# Side-chain choices in a nanobody against ZnuC

The target is ZnuC, the high-affinity zinc uptake system ATP-binding protein, from Actinomycetes.

Target sequence: MSIALRARNLSVTYGPVQALDGVDIDVHYGRIHALIGTNGSGKSTLFKTLMGQLEPNSGRVDLTDHSPGSVAYVPQTEAVDWNFPIRVKDVVACGRRAGRWGRWWGGLGSKDTAIVEEALERTGLTPYRNRQIGRLSGGQKKRTFVARGLAQQTRVLLLDEPFAGVDATSQRHMTDLLRSISAEGTAVLVSTHDLARLSELADEVTLLNRSVIAHGSVDDVLQPDKLLAAFGDGAA

Starting nanobody, numbered sequentially rather than by an antibody scheme: QLQLVESGGGLVQAGGSLRLSCTASGSVNAMGWFRQGPGKEREFVAVIAWRSGDTGYVDSVKGRFTISRDNAKNTLYLQMNSLKSEDTAVYYCAALSNEPPREVYWGKGTRVTVSS

Here is the predicted structure of the unmutated complex.
Amino acid sequence: MSIALRARNLSVTYGPVQALDGVDIDVHYGRIHALIGTNGSGKSTLFKTLMGQLEPNSGRVDLTDHSPGSVAYVPQTEAVDWNFPIRVKDVVACGRRAGRWGRWWGGLGSKDTAIVEEALERTGLTPYRNRQIGRLSGGQKKRTFVARGLAQQTRVLLLDEPFAGVDATSQRHMTDLLRSISAEGTAVLVSTHDLARLSELADEVTLLNRSVIAHGSVDDVLQPDKLLAAFGDGAA
Amino acid sequence: QLQLVESGGGLVQAGGSLRLSCTASGSVNAMGWFRQGPGKEREFVAVIAWRSGDTGYVDSVKGRFTISRDNAKNTLYLQMNSLKSEDTAVYYCAALSNEPPREVYWGKGTRVTVSS
Repeated sequence: MSIALRARNLSVTYGPVQALDGVDIDVHYGRIHALIGTNGSGKSTLFKTLMGQLEPNSGRVDLTDHSPGSVAYVPQTEAVDWNFPIRVKDVVACGRRAGRWGRWWGGLGSKDTAIVEEALERTGLTPYRNRQIGRLSGGQKKRTFVARGLAQQTRVLLLDEPFAGVDATSQRHMTDLLRSISAEGTAVLVSTHDLARLSELADEVTLLNRSVIAHGSVDDVLQPDKLLAAFGDGAA
Repeated sequence: QLQLVESGGGLVQAGGSLRLSCTASGSVNAMGWFRQGPGKEREFVAVIAWRSGDTGYVDSVKGRFTISRDNAKNTLYLQMNSLKSEDTAVYYCAALSNEPPREVYWGKGTRVTVSS
């Protein structure tokens, strides 16, 4: 398995608060890596650091593919301004413009349009292409950003709590979609505190509580002592 | 040694409710509920971070079960609503001790039987 994204010894401090403490994580092409932790465990900080939006106090992040648009991010729903009147197809089409120098000067070509339409089809959003994104269900909103990542032809897909606040049918749809995406070679890192479907979803798991509590297969890391430690404060 | 005492188990008809309690003898970092059905391995049900109150649930109980705690009584609760026959199990309280060595301690379990 080749590594798409590697983080080593990542530490992040916000004044007196240490959000990450020596975090190591490898994300591999063609695999789904689940990141599990509570609110306050550092999951969002880790994603911001992996995306280069936050400079760590120490440690480094290495991407195998440095090209613009090689990493796509699916945010938590509450972190997005849903009042902006943008259509689903326009959000997805933004994936074709990511990091593409020549596209700043012109419209999308027929090839780009075909890629956007395929991304909409794969995510079940074709009937909603002209709908304003704020009018979608929570699951459809999340799949819109996945579709944008597909249109971007990203090598690494980061998803922040994609299962939170959606019904069981939407959770199954997202799981199947992520398995399909990883099967094509995309590296997937997905955060969740929801343990449902984990063995169907993830090839490997990291339990995060400011530091890495455990890493391994689903069965290895979901033992009682590791789960309770992941929900605790950690040892001094 | 941290001791955990469960109570609240019993026989209930499908669709009914029960509330489990677990009192800890000392300081805890996190607590949770696990269960073991007939012929099955022990499985995770719910967990709560003691200080923050953050919770986690297995999918099969989300929306039906609520984990909570009372810090003043050092007591963990599990409110079980809309019970199904597949919820029949021995329910175990587990806690991560705050005192070194930080280890997981288990209660003796309380039986829940859901009749159809």

All structures and binding effects described here are computed predictions, not experimental measurements.

## Round 1

The mutation is isoleucine in place of the binder's Val47, which rests against target Phe231. This variant is predicted to bind better than the start and becomes the reference, the design on which further mutations are made and judged. Ile47 keeps the contact and also reaches target Leu227 and Leu228, so its extra carbon probably fills spare room in a hydrophobic patch.

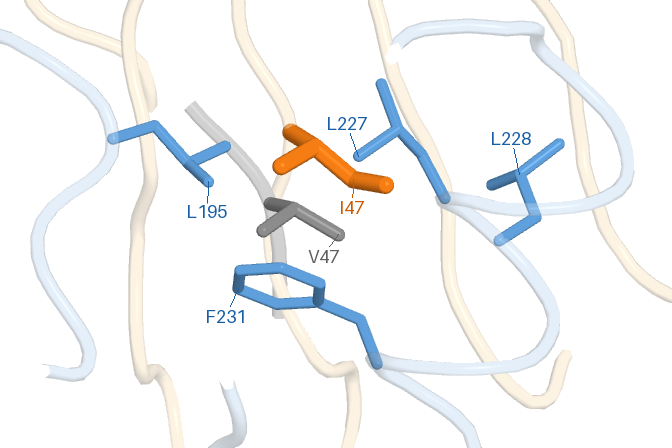
Isoleucine (new, orange) in place of Val47 (old, gray), with target Leu195, Leu227, Leu228 and Phe231 in blue. The close-ups each come from a single predicted structure, whose polar contacts are dashed; the text follows the consensus of the predictions, so the two can differ.

## Round 2

Asparagine goes in place of binder Ala30, whose methyl group meets target Leu228 and Phe231. The predicted result is a large loss of binding relative to the reference. No reliable bound structure emerges, but a larger, polar amide would plausibly fit badly against these nonpolar side chains.

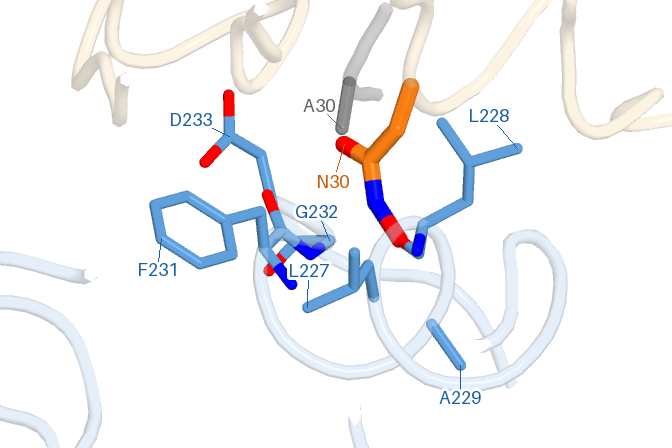
Asparagine in place of Ala30, with target Leu228, Phe231 and their neighbors.

## Round 3

We try phenylalanine in place of binder Ile47, which touches target Leu227, Leu228 and Phe231. With this mutation, the target is expected to be engaged far more weakly than by the reference. The binder cannot be placed with confidence. Phenylalanine is hydrophobic too, so the likely trouble is the size and rigidity of its ring.

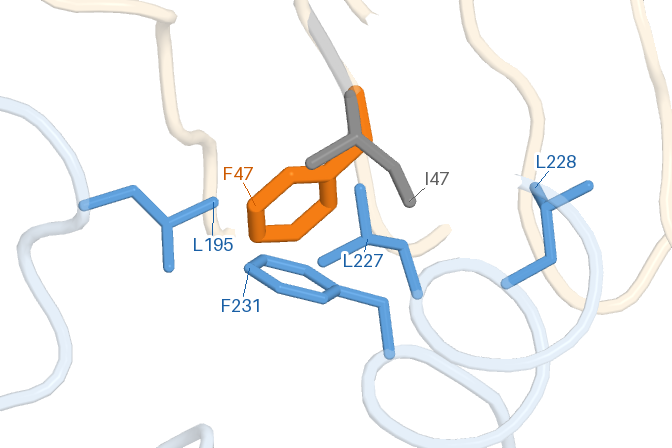
Phenylalanine in place of Ile47, overlaid on the reference pose beside target Leu227, Leu228 and Phe231.

## Round 4

This round puts histidine in place of binder Asn29, which lies against target Gly232 and hydrogen-bonds to the backbone of target Asp233. Prediction places the variant far below the reference.

His29 still touches Gly232 but lacks the hydrogen bond. Elsewhere, binder Arg51 trades its salt bridge with Asp233 for a hydrogen bond from its own backbone, and binder Leu96 gains contact with target Ala229. The ring may be too bulky to settle against the target loop.

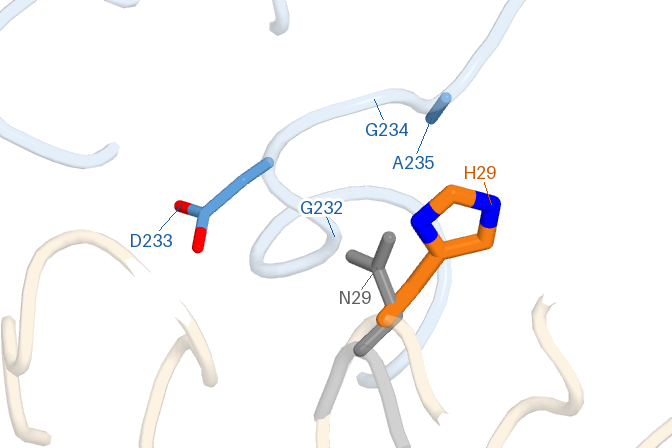
Histidine in place of Asn29, with target Gly232 through Ala235.

## Round 5

Now serine goes in place of binder Asn29, the neighbor of target Gly232 and Asp233. This mutation improves predicted binding, and the variant becomes the reference. Ser29 nestles against both residues without the asparagine's hydrogen bond, suggesting that a close fit matters more here than that bond does.

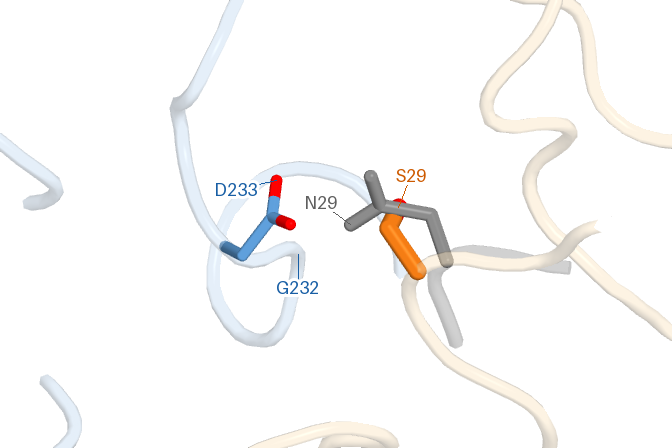
Serine in place of Asn29, with target Gly232 and Asp233.

## Round 6

The binder receives asparagine in place of Ile47 and serine in place of Gly56. The isoleucine sits against target Leu227, Leu228 and Phe231, while the glycine only grazes target Leu195 and Phe231. The variant is predicted to bind far worse and is dropped. It yields no trustworthy complex. Burying polar groups in a hydrophobic patch is a plausible cost, although the two effects cannot be separated.

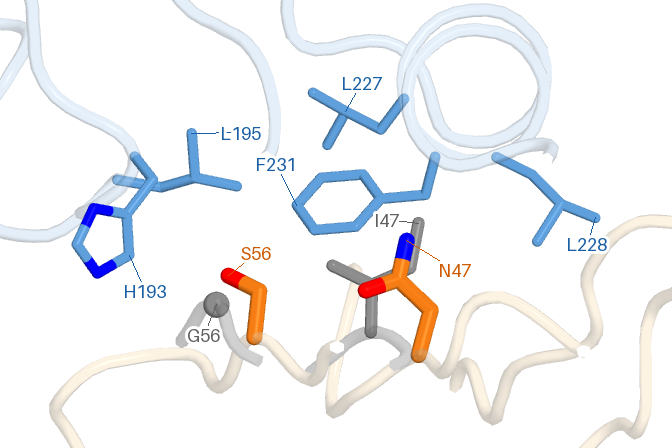
Asparagine in place of Ile47 and serine in place of Gly56, with target Leu195, Leu227, Leu228 and Phe231.

## Round 7

We put glutamine in place of binder Asp54 and proline in place of binder Arg102. The aspartate touches target Thr38 and hydrogen-bonds to the backbone of target Asn39, while the arginine just brushes target Ala235. The computed result is a gain in binding, and both mutations enter the reference.

Gln54 keeps the aspartate's interactions and also packs against Asn39, whereas Pro102 makes no lasting target contact. The backbones of binder Ser29, Trp50 and Arg51 gain hydrogen bonds to target Asp233, and the Arg51 salt bridge to it disappears. Glutamine's longer reach may help, as may a loop stiffened by proline, but neither can be credited alone.

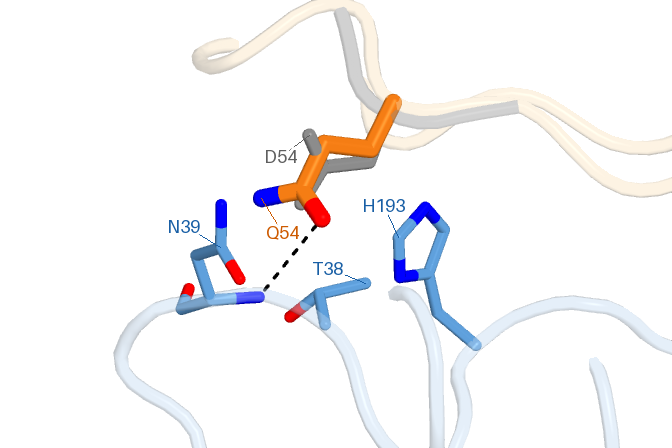
Glutamine in place of Asp54, with target Thr38, Asn39 and His193.

## Round 8

The binder takes arginine in place of Ala30 and asparagine in place of Thr55. The alanine abuts target Leu228 and Phe231, and the threonine skims target His193 and Phe231. With this pair, the target is expected to be held far less well than by the reference. The bound arrangement is uncertain. A long, charged side chain in a methyl group's space is the likelier cause, though Asn55 may contribute.

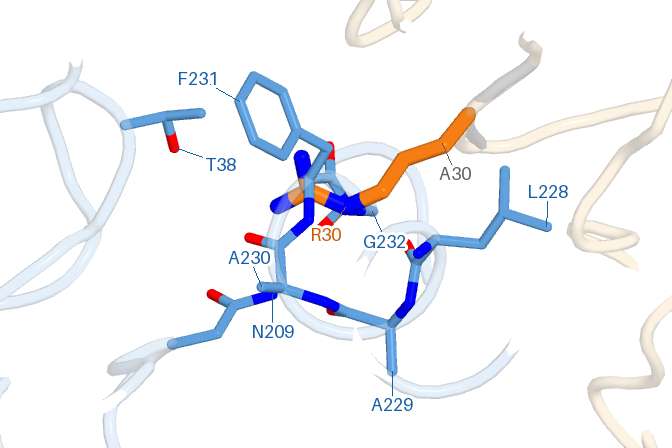
Arginine in place of Ala30, overlaid on the reference pose near target Leu228 through Gly232.

## Round 9

Histidine goes in place of binder Gln54, which contacts target Thr38 and Asn39 and hydrogen-bonds to the latter's backbone. Predicted binding falls below that of the reference. His54 retains only the Thr38 contact, probably because its ring cannot reproduce the reach and geometry of the flexible amide.

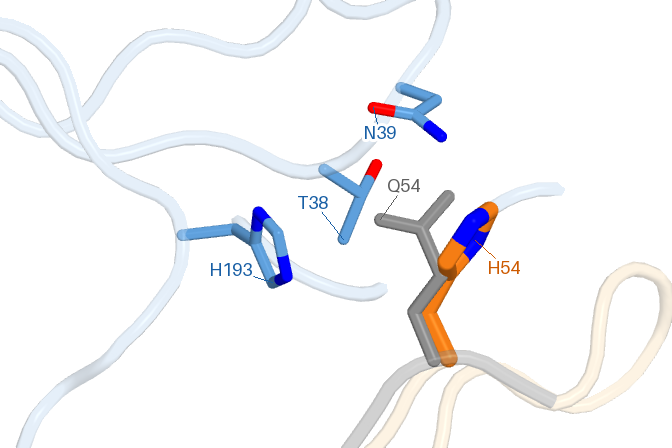
Histidine in place of Gln54, with target Thr38, Asn39 and His193.

## Round 10

Consider aspartate in place of binder Ala49, which lies against target Phe231. This mutation severely impairs predicted binding. There is no dependable complex to inspect, but a carboxylate pressed against an aromatic ring would probably shed its water and get little in return.

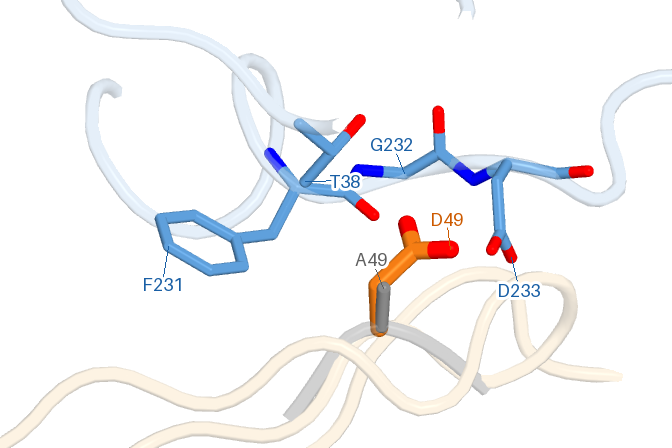
Aspartate in place of Ala49, overlaid on the reference pose with target Thr38 and Phe231 through Asp233.

## Round 11

The binder mutations are arginine in place of Ala49 and histidine in place of Trp50. The alanine touches target Phe231, and the tryptophan's backbone hydrogen-bonds to target Asp233. The variant is dropped, with far worse predicted binding. Its position on the target is unresolved. Histidine still offers the same backbone, so crowding by arginine seems likelier, but this pair alone cannot establish that.

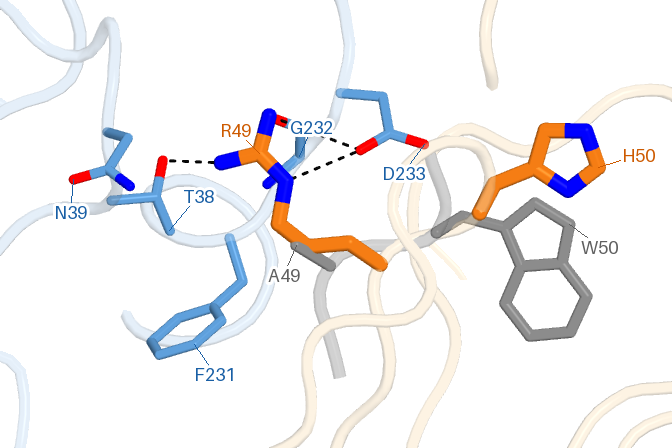
Arginine in place of Ala49 and histidine in place of Trp50, with target Thr38, Asn39 and Phe231 through Asp233.

## Round 12

We introduce phenylalanine in place of binder Ala30 and valine in place of binder Met31. The alanine meets target Leu228 and Phe231, while the methionine scarcely reaches Leu228. The modelled result is a large loss of binding relative to the reference. No convincing pose is found. The ring probably overfills the alanine's space, although valine could also disturb the nanobody's own packing.

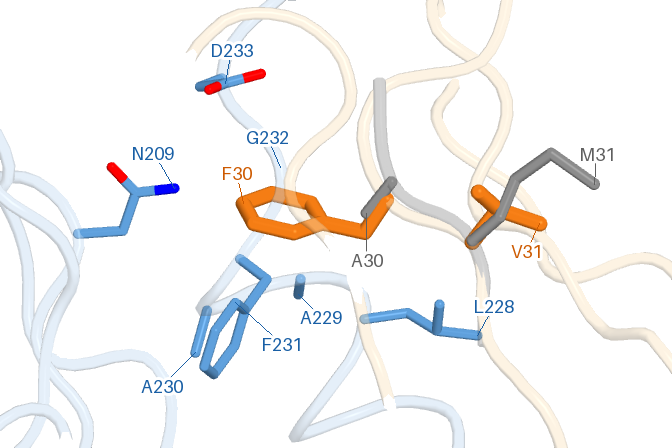
Phenylalanine in place of Ala30 and valine in place of Met31, overlaid on the reference pose near target Leu228 through Asp233.

## Round 13

Tyrosine goes in place of binder Ser29, which touches target Gly232 and shares a backbone-to-backbone hydrogen bond with target Asp233. With tyrosine present, predicted engagement is far poorer than for the reference.

Tyr29 keeps both interactions and even packs against Asp233. However, binder Ala30 loses target Leu228, binder Ala49 loses target Phe231, and binder Tyr57 loses its backbone hydrogen bond with target Ala196. Making room for the ring seems to shift the binder away from its other contacts.

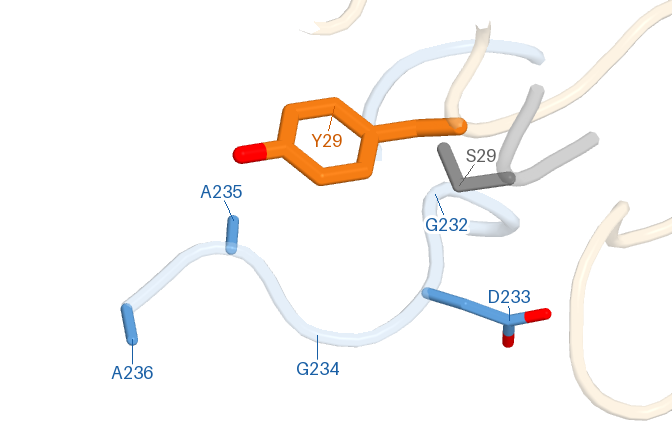
Tyrosine in place of Ser29, with target Gly232 through Ala236.

## Round 14

The mutation is leucine in place of binder Ile47, which contacts target Leu227, Leu228 and Phe231. Prediction ranks it below the reference. Leu47 keeps Leu227 and Phe231 but misses Leu228. Since the two side chains are isomers, the position of the branch probably decides the fit.

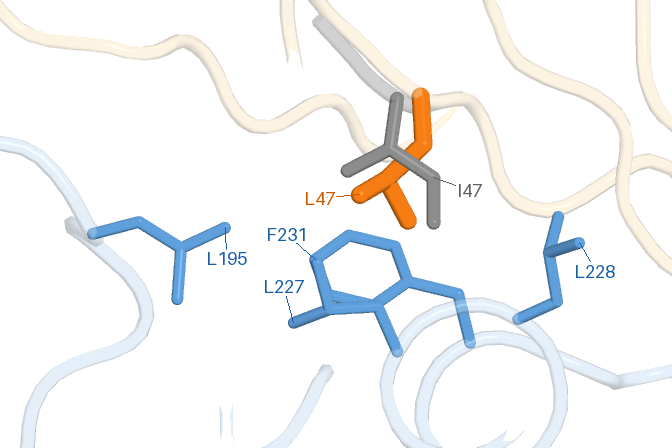
Leucine in place of Ile47, with target Leu195, Leu227, Leu228 and Phe231.

## Round 15

The binder gets valine in place of Ile47 and arginine in place of Asn98. The isoleucine spans target Leu227, Leu228 and Phe231, while the asparagine touches target Gly234 and hydrogen-bonds to the backbone of target Ala235. Together these mutations weaken predicted binding.

Val47 reaches only Phe231, and Arg98 exchanges the asparagine's contacts for a salt bridge with target Asp233. Binder Arg51 also gains a salt bridge there, but the backbone hydrogen bonds from binder Ser29, Trp50 and Arg51 vanish. The new charge pairs apparently do not repay the losses. Round 1 suggests that valine bears some of the cost.

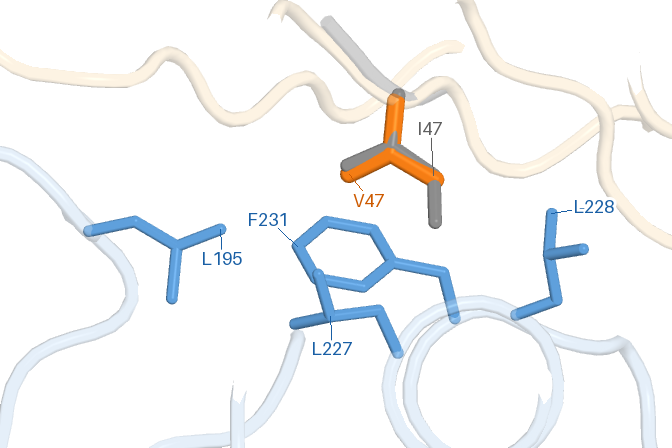
Valine in place of Ile47, with target Leu195, Leu227, Leu228 and Phe231.

## Round 16

We try tyrosine in place of binder Gly32 and glycine in place of binder Arg51. Gly32 has only marginal contact with target Leu228, whereas Arg51 leans on target Asp233 and bonds to it through its backbone. The variant is expected to bind far worse and is set aside. Without a credible complex, we can only speculate that tyrosine crowds the interface, that glycine loosens the binder loop holding Asp233, or both.

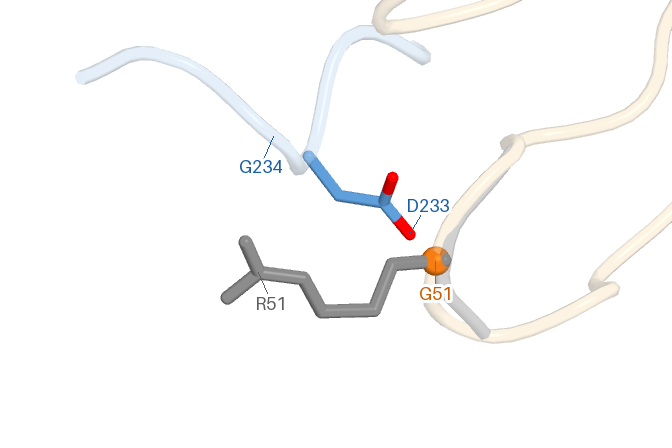
Glycine in place of Arg51, overlaid on the reference pose with target Asp233 and Gly234.

## Round 17

Here arginine goes in place of binder Ala49 on its own, replacing the methyl group beside target Phe231. The predicted result is a large loss of binding relative to the reference. No secure pose emerges. This mutation is thus enough for a loss like that in round 11, and the similar result with aspartate suggests that the site tolerates added bulk or charge poorly.

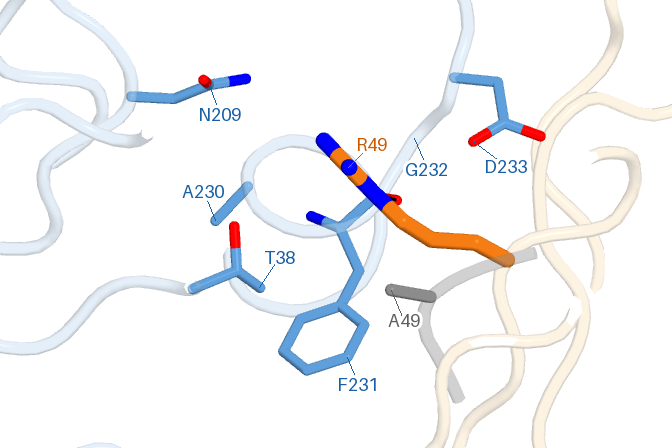
Arginine in place of Ala49, with target Thr38, Asn209 and Ala230 through Asp233.

## What the predictions favor

The best design is the reference from round 7, with serine in place of Asn29, isoleucine in place of Val47, glutamine in place of Asp54 and proline in place of Arg102. It is predicted to bind far better than the start, and its interface is modelled with confidence.

Final sequence: QLQLVESGGGLVQAGGSLRLSCTASGSVSAMGWFRQGPGKEREFVAIIAWRSGQTGYVDSVKGRFTISRDNAKNTLYLQMNSLKSEDTAVYYCAALSNEPPPEVYWGKGTRVTVSS

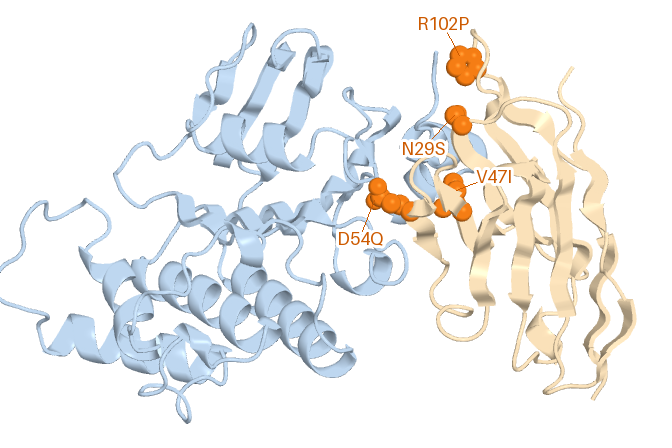
The whole final complex, with the target pale blue, the binder pale orange and side chains that differ from the start as orange spheres.

The predictions favor a closely fitted nonpolar surface against the target's helical residues from Pro224 to Phe231. At binder position 47, isoleucine does better than valine, leucine or phenylalanine, while positions 30 and 49 favor tiny alanines beside target Phe231. Binder Phe34, Phe44, Leu96, Val104 and Trp106 complete this surface, though no round varies them.

The target's loops favor well-placed polar groups. Target Asp233 is held by the backbones of binder Ser29, Trp50, Arg51 and Ser52, and position 29 does best with a small side chain. The amides of binder Gln54 and Asn98 reach the backbones of target Asn39 and Ala235, respectively. Binder Tyr57 bonds through its backbone to target Ala196, and binder Lys62 forms a salt bridge with target Asp194.

In the binder, the predictions argue against rings at 29, 47 and 54, against larger or charged residues at 30 and 49, and against adding salt bridges at the expense of packing and backbone hydrogen bonds.